Client: The target is a PLAT domain-containing protein from Lottia gigantea: MKLLTGFSDTSYRVEVKTRDVVYAGTNAKVTLRIYGSRGDTGPLQLDQSLNHSDPFKRNYIDTFILTAPVIGQIERIKIEHDNSGPGPGWYLGTVSIDLPSKGRHYEFVCNRWLSKSDDDGAIEREFQLTSSEGNYK

The starting minibinder is: QSERKRKLRQDLVTAGAKKLGRLLYKNGLEEEAEELASPKDADEVLAKMAEIMERFDLPDEVADAFRSFKSKVDALNQ

Structure prediction before any mutation:
């Protein structure tokens, strides 16, 4: 029997830290895409935080459990928001990704605004992997 | 209808306070930006900004943003 849709999927535990500065938060819809050595996850909506019913506020850590394709070694991410709602700019601190089934941890230090009115006006940004750790076999 | 107007007013306050507060922060007024961030209605935001602008010599960008916010609040009160 072939189960193509579930065969290459795995669980991703993603933590997103919003900076602890005034007005860092957003009400916009946030999307993450994770890129690895063997492919990418496609867009992942970050809308069901385990920590907060209203995510991405100042000094929040928001955790998401996502099911997505296996992509090999994680190398970079793209993160964006749809600029919706009032005051949608967002000061992103870090994104951490765990693959519990593999015992791997990946960290992205971002420290950038995603805001049409700040810095270069970008509401989507790519970040290269900052560090990783875990058990390898 | 009255629910819709309340939502529009709250959204205006949210967007306006955020824009003004970030301009204060950009100009080194972090404590004042924090004070503006506490929950306020439109009139409270206007009053706080007027106080801040009286106390500090701020760039035209801040004054322009304040006048824009006030104009939007006044329009919504019509």
């Amino acid at each position: 029997m072939k189960l193509l849709t579930g065969f290459s999927d795995t669980s991703y535990r993603v933590e997103v830290k919003t900076r602890d500065v005034v007005y860092a938060g957003t009400n916009a819809k946030v999307t993450l895409r994770i890129y690895g050595s063997r492919g990418d996850t496609g867009p992942l909506q970050l809308d069901q935080s385990l920590n907060h019913s209203d995510p991405f506020k100042r000094n929040y850590i928001d955790t998401f459990i996502l099911t997505a394709p296996v992509i090999g070694q994680i190398e970079r991410i793209k993160i964006e928001h749809d600029n919706s709602g009032p005051g949608p700019g967002w000061y992103l601190g870090t994104v951490s990704i765990d693959l519990p089934s593999k015992g791997r941890h990946y960290e992205f230090v971002c420290n950038r605004w995603l805001s049409k009115s700040d810095d270069d006006g970008a509401i989507e940004r790519e970040f290269q992997l900052t560090s990783s750790e875990g058990n390898y076999k | 209808q009255s629910e819709r107007k309340r939502k529009l007013r709250q959204d205006l306050v949210t967007a306006g306070a955020k824009k003004l507060g970030r301009l204060l922060y950009k100009n080194g007024l972090e404590e004042e930006a924090e004070e503006l961030a506490s929950p306020k209605d439109a009139d409270e935001v206007l009053a706080k900004m007027a106080e801040i602008m009286e106390r500090f010599d701020l760039p035209d960008e801040v004054a322009d943003a304040f006048r824009s916010f006030k104009s939007k609040v006044d329009a919504l009160n019509q």

Consultant: All structures here, and all judgments of whether a change strengthens, weakens or preserves binding, are computed rather than measured.

Client: What does p.Thr14Ser + p.Ala15Ser in the binder do to binding?

Consultant: Predicted binding becomes weaker. Both original residues, on helix 1, rest against the target's loop residue Pro86, while the mutant has no reliable placement. Small polar serines probably offer the proline ring a poorer surface.

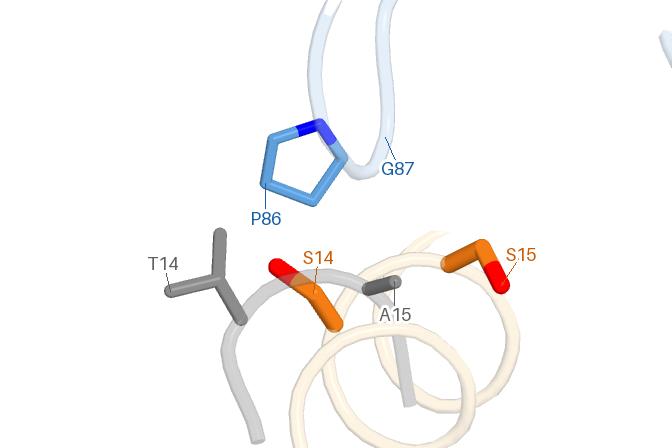
The p.Thr14Ser + p.Ala15Ser changes, with old side chains gray, new ones orange, and target Pro86 and Gly87 blue. Throughout, dashed lines are the polar contacts of just the one model drawn; only those that persist from model to model count as bonds in the text.

Client: Would p.Tyr25Phe + p.Ala33Gly be a stronger or weaker candidate?

Consultant: Weaker, the predictions suggest, with no clear binding arrangement. Binder Tyr25 on helix 1 has no steady contact, and Ala33 on helix 2 only grazes target Val22 and Tyr23, so contacts explain little. Glycine might loosen that helix.

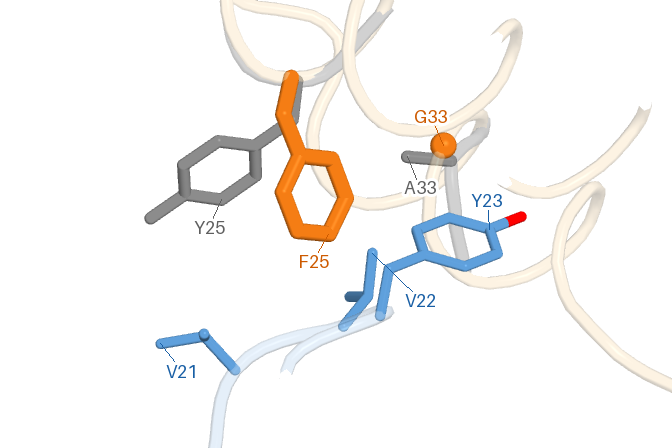
The p.Tyr25Phe + p.Ala33Gly changes overlaid on the reference pose, near target Val22 and Tyr23.

Client: What's the verdict on p.Arg22Ser + p.Glu34Lys?

Consultant: Unfavourable, with weaker predicted binding. On helix 1, binder Arg22 lies against target Tyr23 and Trp113 and pairs with Asp118. On helix 2, Glu34 meets target Val22 and pairs with Arg58. The mutant's position is uncertain; serine may sacrifice packing, and lysine may repel Arg58.

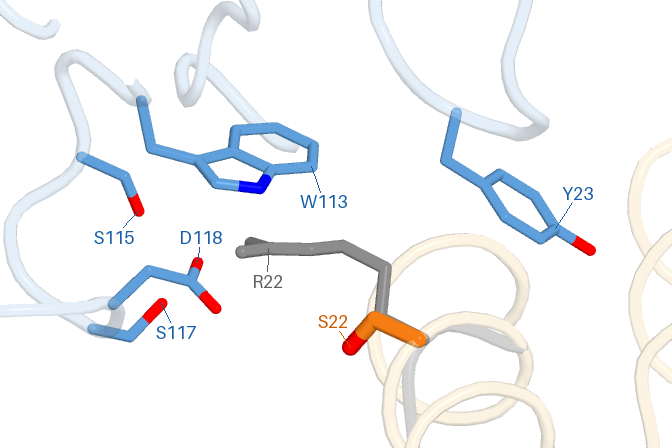
The p.Arg22Ser change overlaid on the reference pose, near target Tyr23, Trp113 and Asp118.

Client: Would p.Arg22Leu + p.Leu76Ile bind better or worse than the reference, our best design so far?

Consultant: Neither; it is predicted to be about the same, so the starting design stays. Binder Leu22 keeps the packing on target Tyr23 and Trp113 without the Asp118 salt bridge, suggesting that the charge is dispensable. Binder position 76, on helix 4, makes no lasting contact either way.

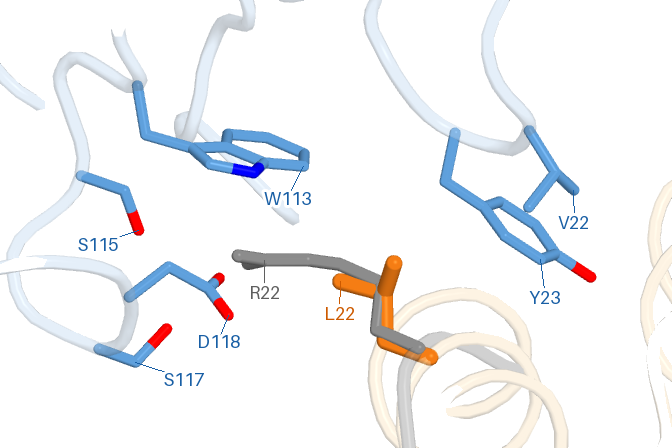
The p.Arg22Leu change beside target Tyr23, Trp113 and Asp118.

Client: What consequence does p.Asp11Phe + p.Ala37Val have?

Consultant: Modelled binding weakens. In the reference, helix 1's Asp11 touches target Pro86, while helix 2's Ala37 packs against target Tyr23 and hydrogen-bonds to it through the binder backbone. The mutant cannot be placed confidently. Branched valine might crowd Tyr23, but either change could be responsible.

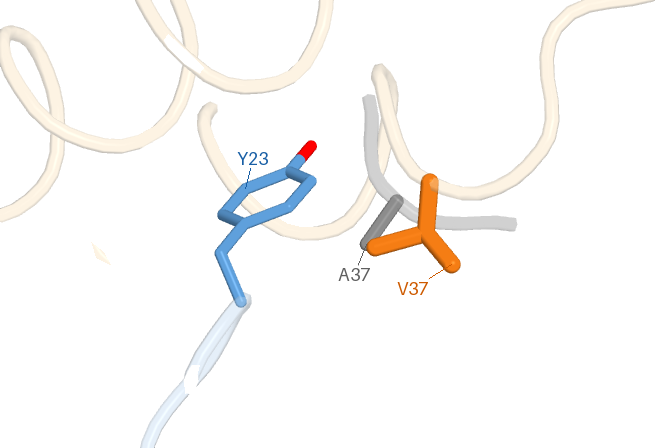
The p.Ala37Val change beside target Tyr23.

Client: Is p.Arg22Gln + p.Ala37Ser a stronger or weaker candidate?

Consultant: Weaker, by prediction, and without a dependable pose. Binder Arg22 and Ala37 both lean on target Tyr23, and Arg22 also reaches Trp113 and Asp118. Glutamine and serine may cover the aromatic rings less well.

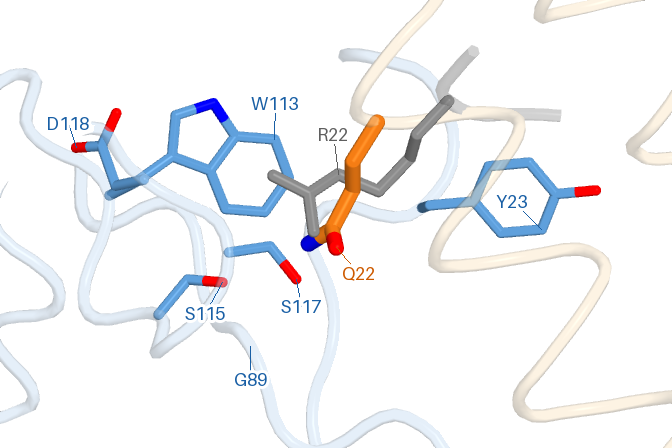
The p.Arg22Gln change beside target Tyr23, Trp113 and Asp118.

Client: And the verdict on p.Ala33Leu alone?

Consultant: Unfavourable: computed binding drops. Binder Ala33 just brushes target Val22 and Tyr23, and with leucine no convincing complex emerges. A light contact need not mean spare room; this spot may be too tight for leucine.

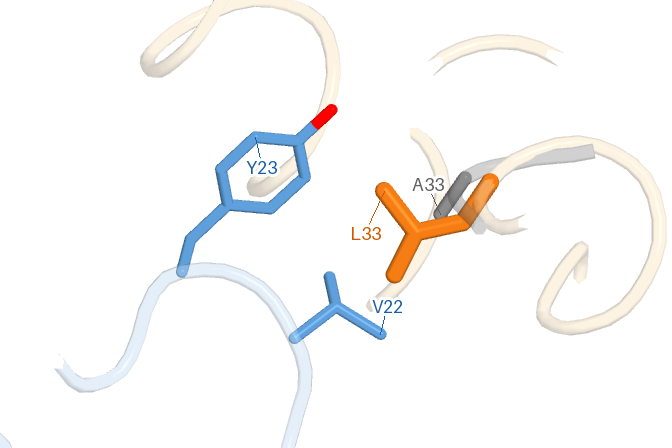
The p.Ala33Leu change overlaid on the reference pose, near target Val22 and Tyr23.

Client: Would p.Thr14Ile + p.Ala17Gly bind better or worse?

Consultant: Better in the predictions, so this becomes the reference. Binder Ile14 retains threonine's contact with target Pro86, using a more hydrophobic side chain. Also on helix 1, Ala17 hardly meets target Tyr23, whereas Gly17 hydrogen-bonds to it through the binder backbone. Losing the methyl may allow a closer approach, though the two contributions cannot be separated.

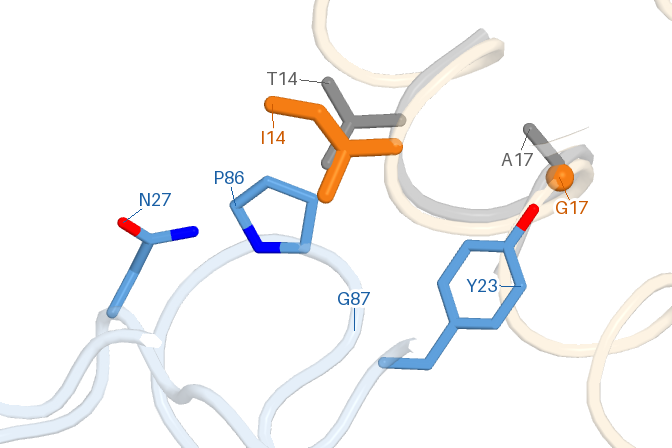
The p.Thr14Ile + p.Ala17Gly changes beside target Tyr23 and Pro86.

Client: How does p.Ala15Leu + p.Glu34Arg affect binding?

Consultant: It is expected to become much weaker, with no trustworthy pose. Binder Ala15 sits against target Pro86, where leucine may be too bulky. Binder Glu34 contacts target Val22 and Arg58, and arginine would replace its salt bridge with like charges.

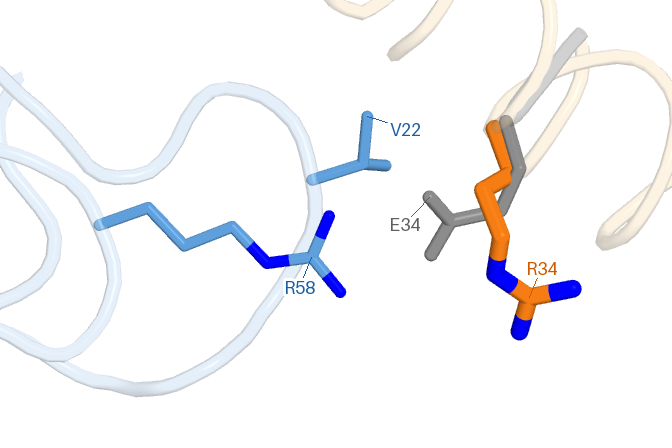
The p.Glu34Arg change overlaid on the reference pose, near target Val22 and Arg58.

Client: Would p.Gly21Lys + p.Ala33Ser make a stronger or weaker candidate?

Consultant: Far weaker, as modelled. Binder Gly21, on helix 1, skims target Tyr23, while Ala33 skims both that ring and target Val22. The mutant's placement is unresolved. A long lysine could obstruct the ring, and serine's polarity may also cost something.

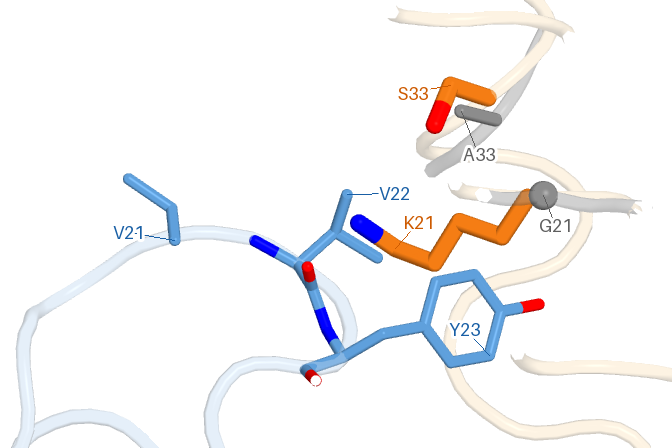
The p.Gly21Lys + p.Ala33Ser changes overlaid on the reference pose, near target Val22 and Tyr23.

Client: What's the verdict on p.Asp11Tyr + p.Arg22Leu?

Consultant: Favourable: predicted binding improves, and both changes carry forward. Binder Tyr11 covers target Gly85 as well as the Pro86 that aspartate touches, plausibly because a flat ring suits this loop. Binder Leu22 again keeps target Tyr23 and Trp113 while giving up Asp118. Its earlier neutral showing points toward tyrosine as the source of the gain, but no mutant isolates that.

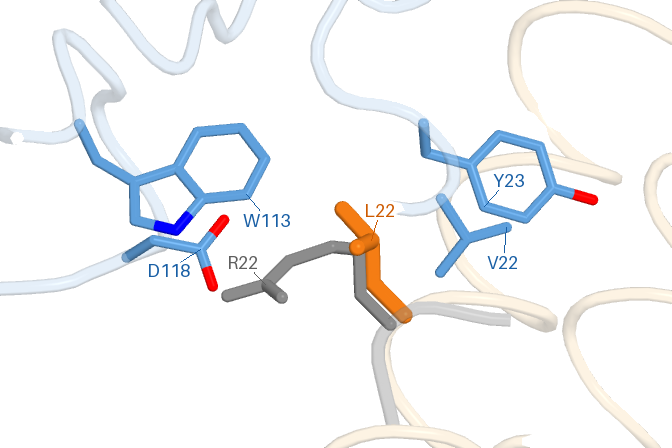
The p.Arg22Leu change beside target Val22, Tyr23, Trp113 and Asp118.

Client: Does p.Asp64Asn bind better or worse than this reference?

Consultant: Neither; the prediction is about the same, and the change is not kept. Binder position 64, on helix 4, has no steady target contact with or without its charge.

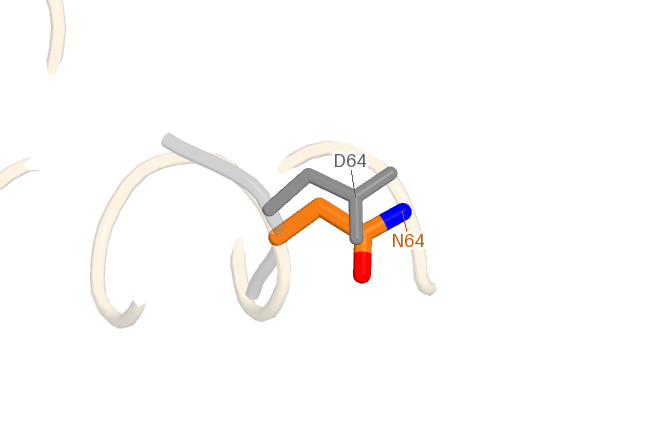
The p.Asp64Asn change, with no target residue close enough to draw.

Client: What follows from p.Lys48Phe + p.Lys72Glu?

Consultant: Computed binding is essentially unchanged, so the reference stands. These binder positions, on helices 3 and 4, do not engage the target before or after, which probably explains their tolerance.

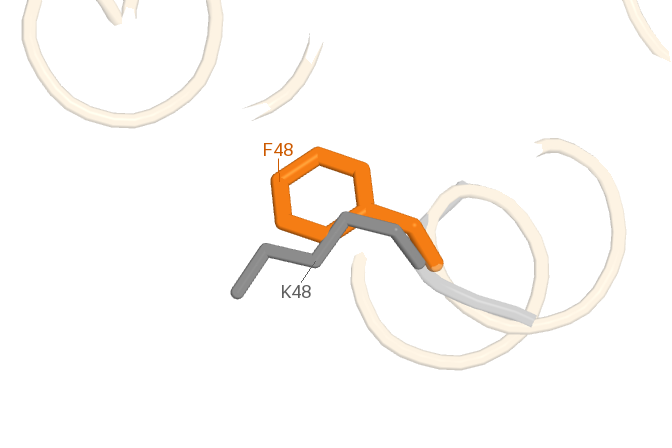
The p.Lys48Phe change, with no target residue nearby.

Client: Is p.Leu22Asn + p.Ala37Gln a stronger or weaker prospect?

Consultant: Much weaker, the predictions indicate, with no well-defined complex. Binder Leu22 and Ala37 give target Tyr23 nonpolar neighbours, and Leu22 also covers Trp113. Polar asparagine probably replaces that surface poorly, while glutamine may overfill alanine's space.

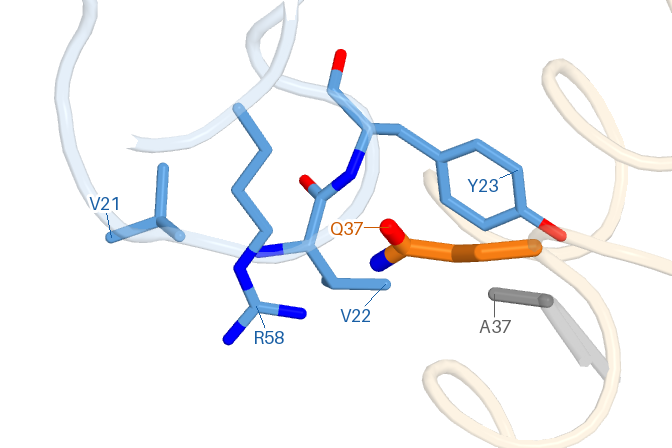
The p.Ala37Gln change overlaid on the reference pose, near target Val22, Tyr23 and Arg58.

Client: Your verdict on p.Tyr11Trp + p.Leu22Ile?

Consultant: Unfavourable, with weaker modelled binding. Binder Trp11 preserves the contacts with target Gly85 and Pro86, but Ile22 holds only target Trp113 and loses Tyr23. Binder Gly17 also loses its hydrogen bond to Tyr23. Shape therefore seems to matter beyond hydrophobicity, although either change could disturb the fit.

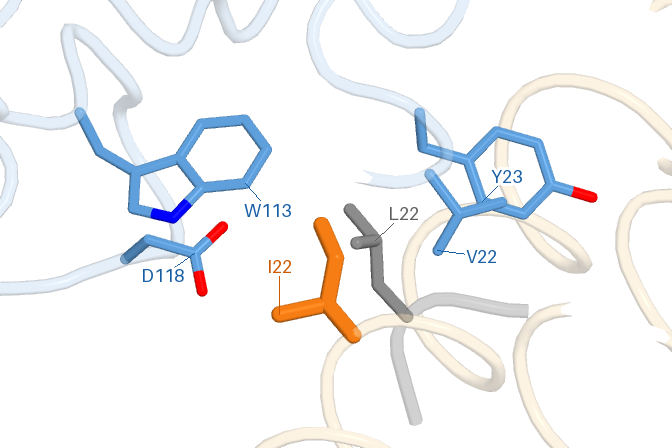
The p.Leu22Ile change beside target Tyr23 and Trp113.

Client: Would p.Tyr25Val bind better or worse than the reference?

Consultant: Far better, by prediction, and it becomes the new reference. Binder Tyr25, without a steady contact in the starting design, by now presses on target Val22; valine only grazes it. The contacts alone do not explain the gain, but removing a bulky ring may relieve crowding.

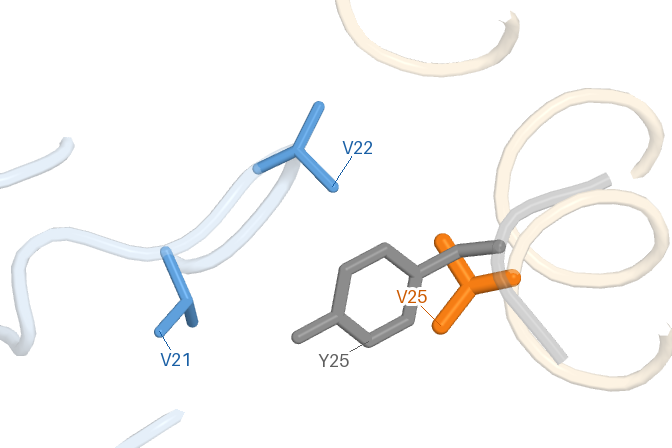
The p.Tyr25Val change beside target Val21 and Val22.

Client: What consequence does p.Ala50Glu + p.Asp64Asn have?

Consultant: Essentially none for predicted binding, and neither change is retained. Old and new residues alike, on binder helices 3 and 4, lack persistent target contacts.

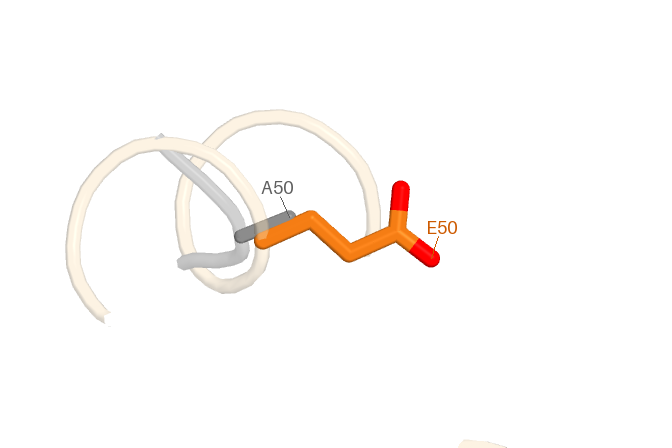
The p.Ala50Glu change, with no target residue within drawing range.

Client: Would p.Leu22Tyr + p.Glu34Gln be a stronger or weaker candidate?

Consultant: Far weaker, as computed, with no reliable docking position. Tyrosine may be too large where binder Leu22 meets target Tyr23 and Trp113. Glutamine might still reach target Val22, but lacks the charge that binder Glu34 offers target Arg58. Either could account for the loss.

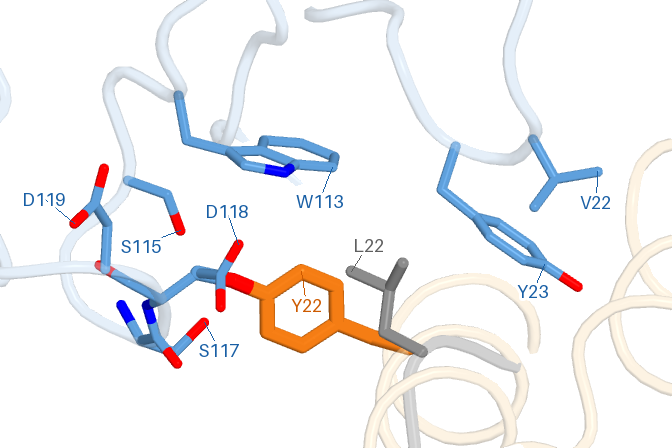
The p.Leu22Tyr change overlaid on the reference pose, near target Tyr23, Trp113 and Asp118.

Client: Which design comes out best overall?

Consultant: The one carrying p.Asp11Tyr + p.Thr14Ile + p.Ala17Gly + p.Arg22Leu + p.Tyr25Val. Its interface is confidently modelled, and its predicted binding is far better than at the start: QSERKRKLRQYLVIAGGKKLGLLLVKNGLEEEAEELASPKDADEVLAKMAEIMERFDLPDEVADAFRSFKSKVDALNQ

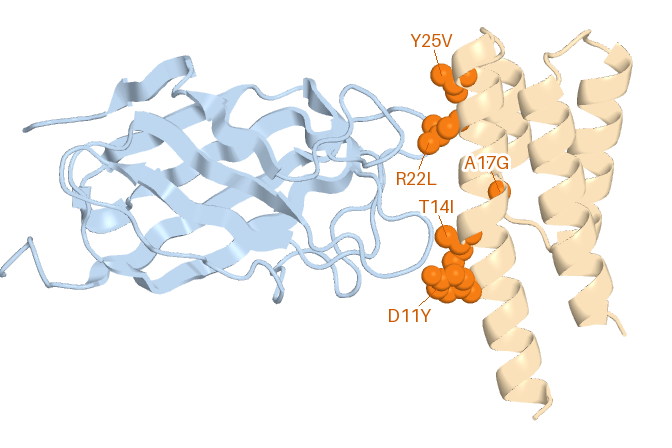
The whole final complex, with the target pale blue, the binder pale orange and side chains that differ from the start as orange spheres.

Client: So what does this target want from a binder?

Consultant: The predictions favour a close fit of helices 1 and 2 against the target's loops. Around target Pro86, that means binder Tyr11's ring, hydrophobic Ile14 and small Ala15. Around target Tyr23, it means small binder residues: Gly17 and Ala37, which make backbone hydrogen bonds, plus Gly21 and Ala33. Binder Leu22 spans target Tyr23 and the strand residue Trp113, while compact Val25 is preferred to tyrosine beside target Val22.

Binder Lys18 hydrogen-bonds to the backbone of target Tyr23, Gly25, Gly87 and Gly89, and looks worth preserving, although no mutant tests it. Acidic Glu34 complements target Arg58; every mutant replacing it fares worse, though always with a second change.

The predictions argue against leucine at binder position 33 and, less certainly because the changes come in pairs, against bulk at 15, 21 or 37, losing the acid at 34, or short polar residues, isoleucine or tyrosine at 22. The changes tried on helices 3 and 4 offer no predicted gain.